User: The target is the ATP-dependent Clp protease adapter protein ClpS from Rhizobium: MANQVDLSPKTVTKPKVERPRLYKVLLHNDDYTPREFVVLVLKVVFRMGAETSQRVMMTAHRMGSCVVVVCTKDVAETKVKEAMDLAKEAAFPLLFTAEPEE

The starting design is an 80-residue minibinder: MKKKKKKLKEEFKKLKKEMEKFKKKAKEKFRNFLKVLIKLIKIVLKQIEDDDDDDEDEVEDLQDMLDLLKYLFKEIKKNQ

Where do the two meet?

Reply: Every structure and binding outcome here is computed, with nothing measured. The binder's second helix lies across a hydrophobic patch on ClpS. Binder Phe33 rests on target Phe92, and binder Val36 on target Phe37, Glu89 and Ala90. Binder Leu40 sits among target Phe37, Leu40, Val44 and Leu86, while binder Ile41, Ile43 and Val44 meet target Leu40, Val44 and Lys43, respectively. Salt bridges join binder Lys39 to target Glu89, and Glu58, in the binder's third helix, to target Lys43.

User: Is predicted binding preserved, improved, or reduced following p.Phe33Trp with p.Ile43Val in the binder?

Reply: Greatly reduced. Both residues lie in the second helix, originally against target Phe92 and Val44, and the variant cannot be placed reliably on ClpS. One swap enlarges a ring and the other removes a carbon, so either might disturb the fit. The starting design remains the current lead.

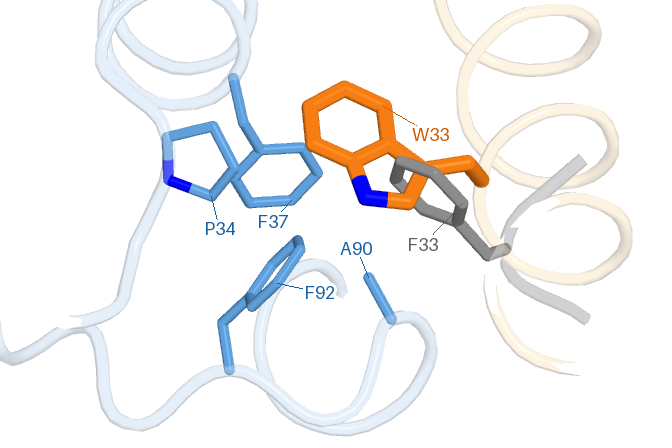
The p.Phe33Trp swap, with the old side chain in gray, the new one in orange, and target Pro34, Phe37, Ala90 and Phe92 in blue. Dashes in these pictures mark polar contacts in a single prediction; some don't hold up in repeat predictions, and the text doesn't count them.

User: Tell me if p.Val36Ala compromises binding.

Reply: Yes, predicted binding is severely compromised. Binder Val36 fits against target Phe37, Glu89 and Ala90, whereas the alanine variant has no dependable bound arrangement. Removing valine's branches probably leaves that part of the interface underfilled.

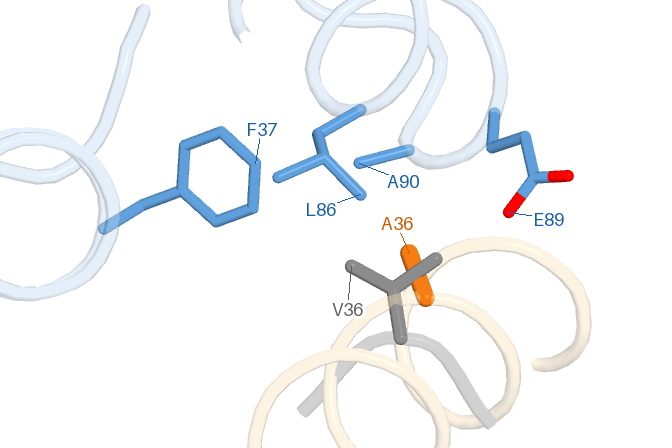
The p.Val36Ala swap beside target Phe37, Leu86, Glu89 and Ala90.

User: Is p.Glu58Arg a gain-of-affinity swap?

Reply: No, it sharply reduces predicted affinity. The binder's glutamate forms a salt bridge with target Lys43, and with arginine the binder's placement becomes uncertain. A positive side chain facing that lysine would plausibly turn attraction into repulsion.

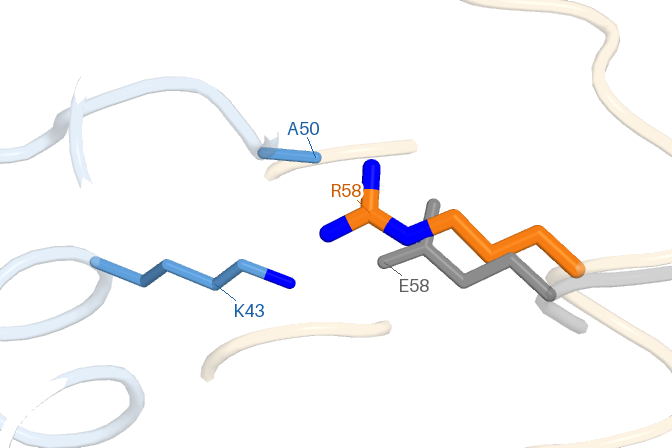
The p.Glu58Arg variant laid onto the earlier pose, near target Lys43 and Ala50.

User: Is binding diminished in the p.Asp61Asn variant?

Reply: No; it is predicted to be enhanced. Neither aspartate nor asparagine at this third-helix position keeps a steady hold on the target, so the contacts don't explain the gain. The swap removes a negative charge while keeping nearly the same shape. This variant becomes the current lead, and Asn61 carries forward.

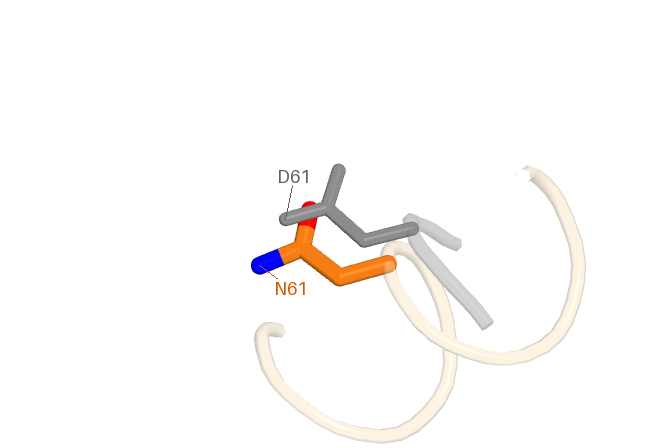
The p.Asp61Asn swap, with no target residue close enough to be drawn.

User: On that background, is binding preserved, improved, or reduced following p.Phe33Trp alone?

Reply: Greatly reduced, in the prediction. Phenylalanine lies against target Phe92, but tryptophan leaves no convincing complex. It therefore does harm here without any change at binder position 43, perhaps because its rigid double ring is too bulky for the space.

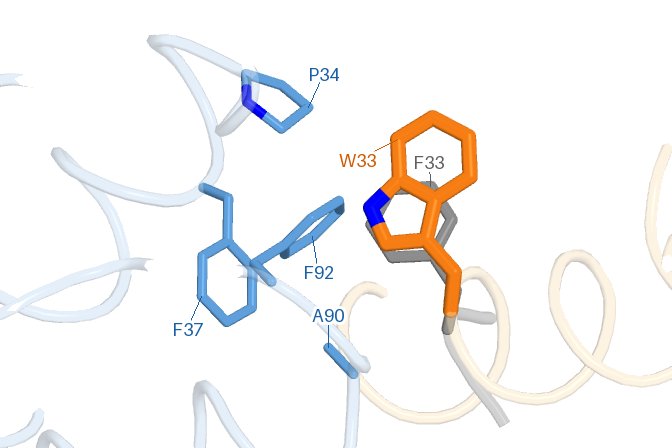
The p.Phe33Trp swap among target Pro34, Phe37, Ala90 and Phe92.

User: Tell me if p.Asn32Gly compromises binding.

Reply: Yes, modelled binding is badly compromised. Asn32, in the binder's second helix, only grazes target Glu89, yet the glycine variant finds no clear position on ClpS. So faint a contact doesn't explain the loss. Glycine's flexibility may loosen the helix, though that is an inference.

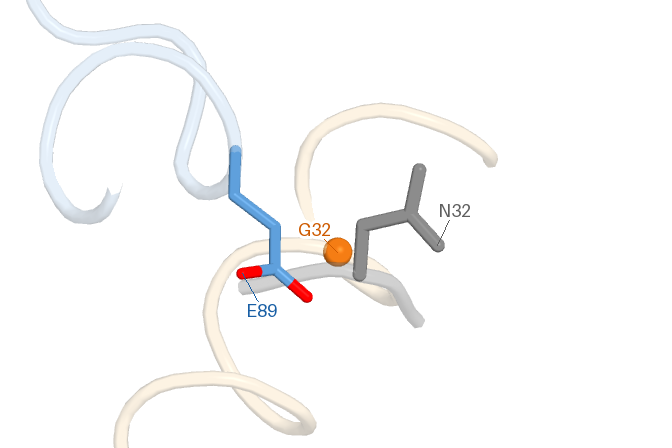
The p.Asn32Gly swap next to target Glu89.

User: Does p.Gln47Leu bring a gain in affinity?

Reply: No, computed affinity falls steeply. In the current lead, Gln47 of the second helix leans on target Arg47; with leucine, the docking is unreliable. A polar amide probably suits that charged neighbor better than a branched hydrocarbon that cannot form hydrogen bonds.

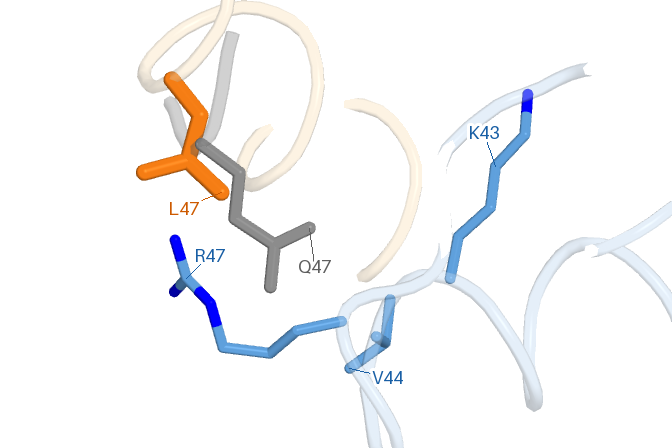
The p.Gln47Leu variant overlaid on the earlier pose, with target Lys43, Val44 and Arg47.

User: Is binding diminished in the p.Leu40Ala variant?

Reply: Yes, predicted binding is greatly diminished. Binder Leu40 reaches target Phe37, Leu40, Val44 and Leu86, in the middle of the hydrophobic patch. The alanine variant has no trustworthy placement, likely because a lone methyl group cannot cover the surface that leucine buries.

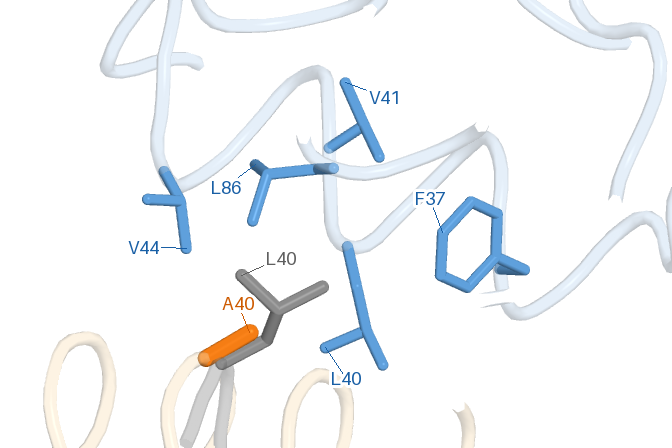
The p.Leu40Ala variant laid onto the earlier pose, facing target Phe37, Leu40, Val41, Val44 and Leu86.

User: Does p.Asn32Tyr leave binding preserved, improved, or reduced?

Reply: Reduced, and by a large predicted margin. Asparagine's light touch on target Glu89 gives way to an uncertain complex. Both tiny glycine and bulky tyrosine fare poorly here, so bulk alone is no explanation, and the contacts supply no other.

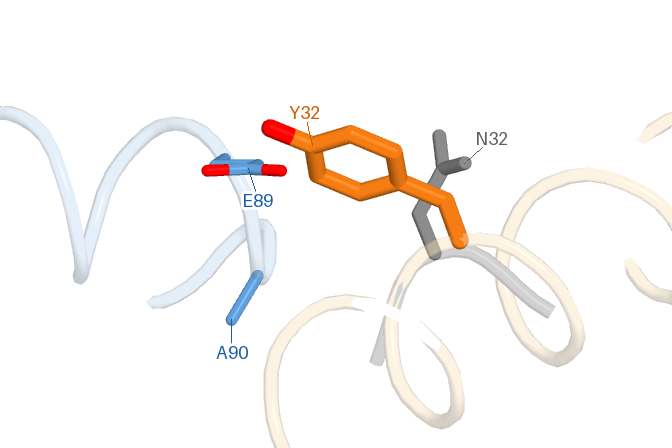
The p.Asn32Tyr variant superimposed on the earlier pose, near target Glu89 and Ala90.

User: Tell me if p.Leu40Tyr with p.Ile43Leu compromises binding.

Reply: Yes, binding is expected to suffer heavily. Binder Leu40 normally occupies the hydrophobic patch, with Ile43 alongside on target Val44, and this variant settles nowhere convincingly. Tyrosine may bring too much bulk and polarity, or leucine's different branching may fit poorly at 43. The pair doesn't separate these possibilities.

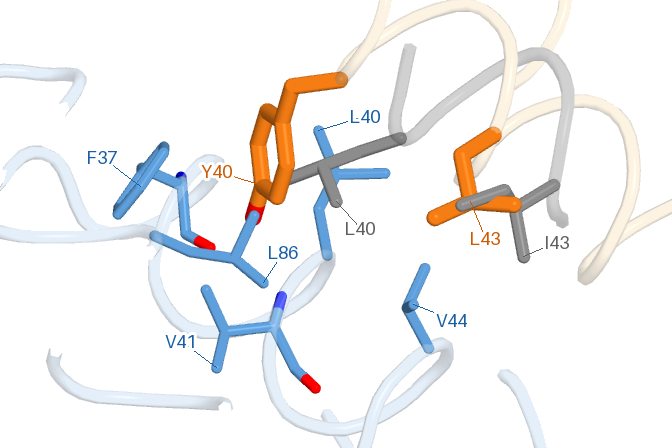
The p.Leu40Tyr and p.Ile43Leu swaps laid onto the earlier pose, with target Phe37, Leu40, Val41, Val44 and Leu86.

User: Is p.Val36Glu with p.Leu40Met a gain-of-affinity combination?

Reply: No, it greatly reduces modelled affinity. Both original residues press on target Phe37 and its neighbors, and no reliable arrangement emerges once they are replaced. Glutamate would put a negative charge against nonpolar surface near target Glu89, while methionine is more flexible than leucine. Either could contribute.

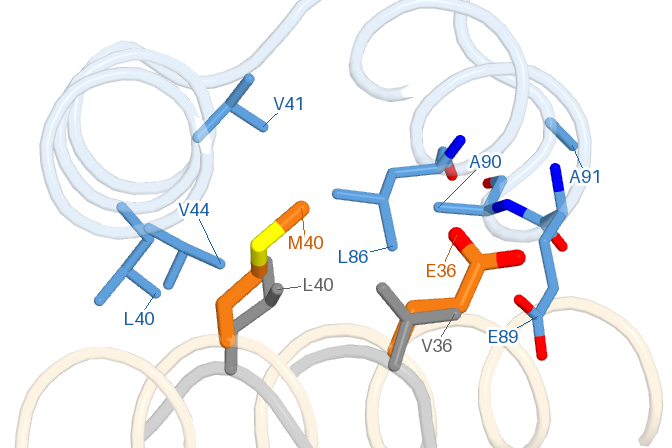
The p.Val36Glu and p.Leu40Met swaps overlaid on the earlier pose, with target residues including Leu40, Val44, Leu86 and Glu89.

User: Is binding diminished in the p.Glu58Asp variant?

Reply: Yes, predicted binding is diminished. The salt bridge to target Lys43 disappears, leaving Asp58 without a lasting contact, and binder Val44 also loses its packing against that lysine. Aspartate keeps the charge but is one carbon shorter. Together with the arginine result, this suggests that both charge and reach matter in this pose.

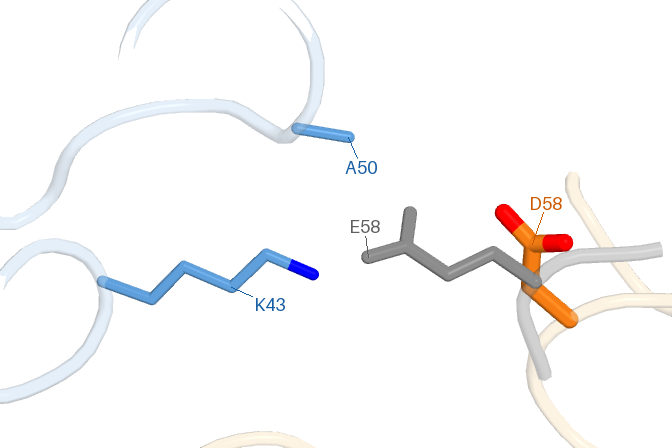
The p.Glu58Asp swap near target Lys43 and Ala50.

User: Is binding preserved, improved, or reduced following p.Asp51Asn?

Reply: Preserved, with the prediction about the same. Asp51, in a binder loop, forms a salt bridge with target Arg47, while neutral asparagine makes no consistent contact. Binder Gln47 also comes off Arg47, but binder Lys35 gains a salt bridge to target Glu89, which may compensate. The current lead keeps Asp51.

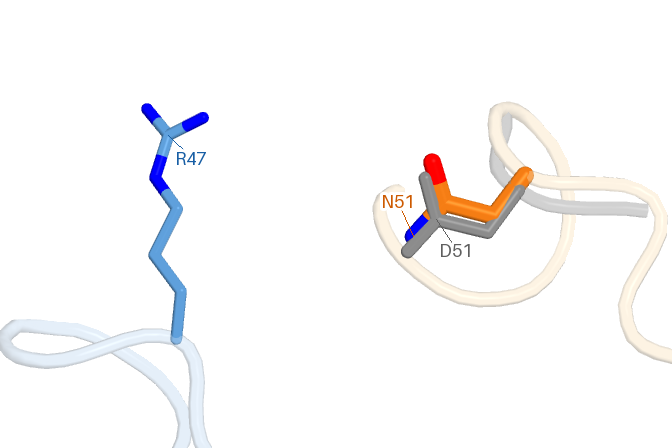
The p.Asp51Asn swap beside target Arg47.

User: Tell me if p.Asn32Ser with p.Leu40Ala compromises binding.

Reply: Yes, computed binding is severely compromised. Binder Asn32 brushes target Glu89 and binder Leu40 fills the hydrophobic patch; with both swapped, the complex is poorly defined. Since p.Leu40Ala causes a large loss by itself, this says little about serine.

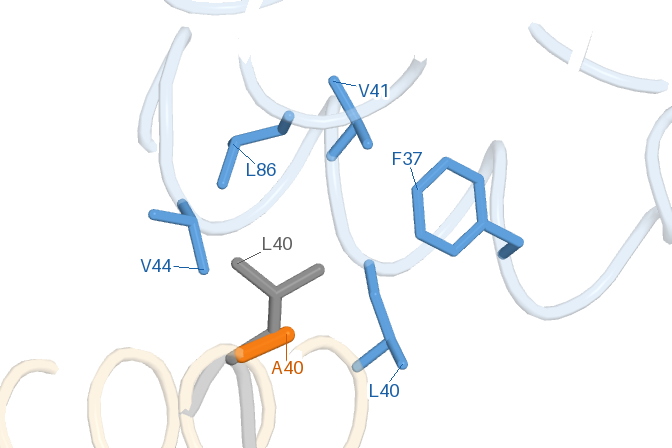
The p.Leu40Ala swap of this variant laid onto the earlier pose, with target Phe37, Leu40, Val41, Val44 and Leu86.

User: Is p.Phe33Lys a gain-of-affinity swap?

Reply: Yes, predicted affinity improves. Lysine still lies against target Phe92 and adds hydrogen bonds to the backbone of target Ala90 and Ala91. Binder Leu37 also comes to rest on target Phe37. Lysine's slender carbon chain apparently supplies packing without tryptophan's bulk, while its amino group can donate hydrogen bonds to backbone carbonyls. The current lead now carries Lys33 and Asn61.

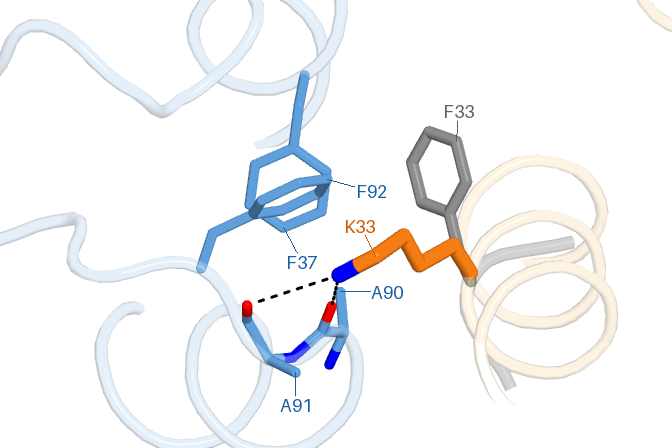
The p.Phe33Lys swap with target Phe37, Ala90, Ala91 and Phe92.

User: Is binding diminished in the variant with p.Asn32Pro and p.Met65Ser?

Reply: No; predicted binding is greatly enhanced. In the current lead, neither Asn32 nor the third helix's Met65 touches the target consistently. Afterward, Pro32 just brushes target Glu89 and Ala90, and Ser65 grazes target Leu40 and Lys43.

The binder also shifts. Its Lys35 gains packing and a salt bridge with target Glu89, and its Val36 reaches target Leu86. Binder Lys33 gives up the hydrogen bond to target Ala91, and binder Leu37 and Leu40 leave target Phe37. Proline's restricted backbone or serine's smaller size might permit a better seating, but neither swap can be credited alone. Both join the current lead.

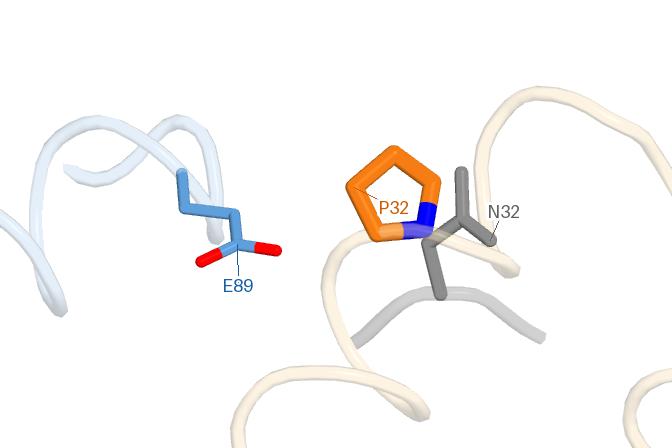
The p.Asn32Pro swap next to target Glu89.

User: Is binding preserved, improved, or reduced following p.Leu68Phe?

Reply: Predicted binding is greatly reduced. Leu68, in the binder's third helix, nestles among target Glu36, Val39, Leu40 and Lys43, whereas phenylalanine keeps only Glu36 and Leu40. Binder Leu40 gains contact with target Leu86, but binder Lys33 loses its hydrogen bond to target Ala90 and its packing on Ala90 and Phe92. The flat ring seems to fit less well, with effects across the interface. The current lead keeps Leu68.

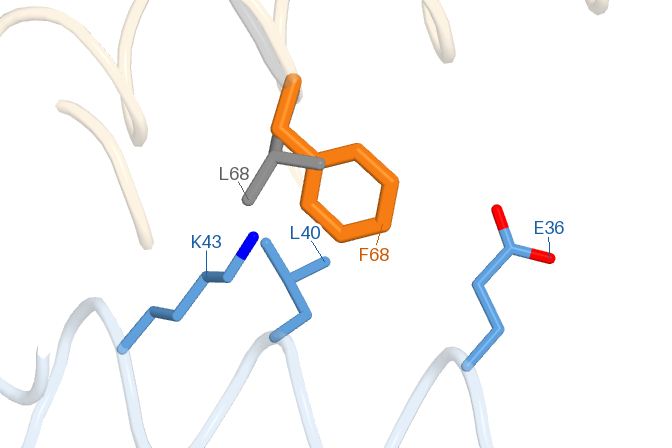
The p.Leu68Phe swap, with the old binder laid onto the new pose, near target Glu36, Leu40 and Lys43.

User: Which design comes out best, and what does this target want from a binder?

Reply: The best carries p.Asn32Pro, p.Phe33Lys, p.Asp61Asn and p.Met65Ser. It is predicted to bind far better than the start, with a confidently modelled interface. Its sequence is: MKKKKKKLKEEFKKLKKEMEKFKKKAKEKFRPKLKVLIKLIKIVLKQIEDDDDDDEDEVENLQDSLDLLKYLFKEIKKNQ

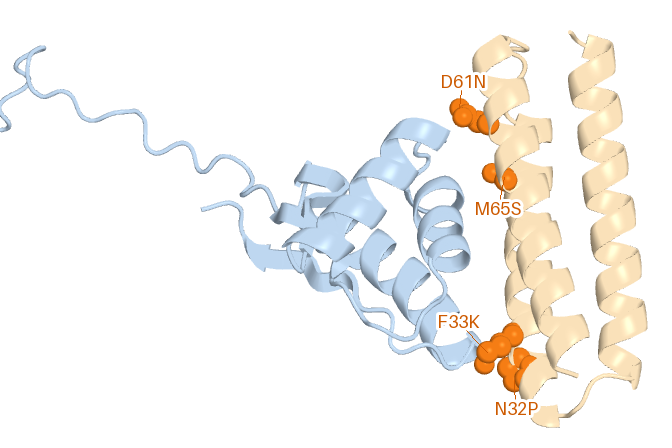
The whole final complex, with the target in pale blue, the binder in pale orange, and side chains that differ from the start as orange spheres.

The predictions favor medium-sized, branched hydrophobic side chains over the target's nonpolar patch. On the binder's second helix, Val36 covers target Phe37, Leu86, Glu89 and Ala90, while binder Leu40, Ile43 and Val44 gather around target Val44. On the third helix, Leu68 fits among target Glu36, Val39, Leu40 and Lys43. Binder Leu69, Tyr71 and Leu72 extend that surface, though no variant tests them.

Around the patch, the predictions favor complementary polar groups. Binder Lys33 combines packing on target Phe92 with a hydrogen bond to the backbone of target Ala90. Binder Lys35 and Lys39 pair with target Glu89, and binder Gln47 lies against target Arg47 while hydrogen bonding to the backbone of target Val44. Target Lys43 takes an acidic partner, binder Glu58 at the start and Asp64 in the final pose. Neutral Asn61 is preferred to aspartate and ends up hydrogen bonded to target Lys43 and Ala50. Binder Pro32 and Ser65 are favored as a pair.

In the binder, the predictions argue against alanine at 36 or 40, tryptophan at 33, phenylalanine at 68, leucine at 47, and glycine or tyrosine at 32. They also disfavor shortening Glu58 or reversing its charge while it is the partner of target Lys43.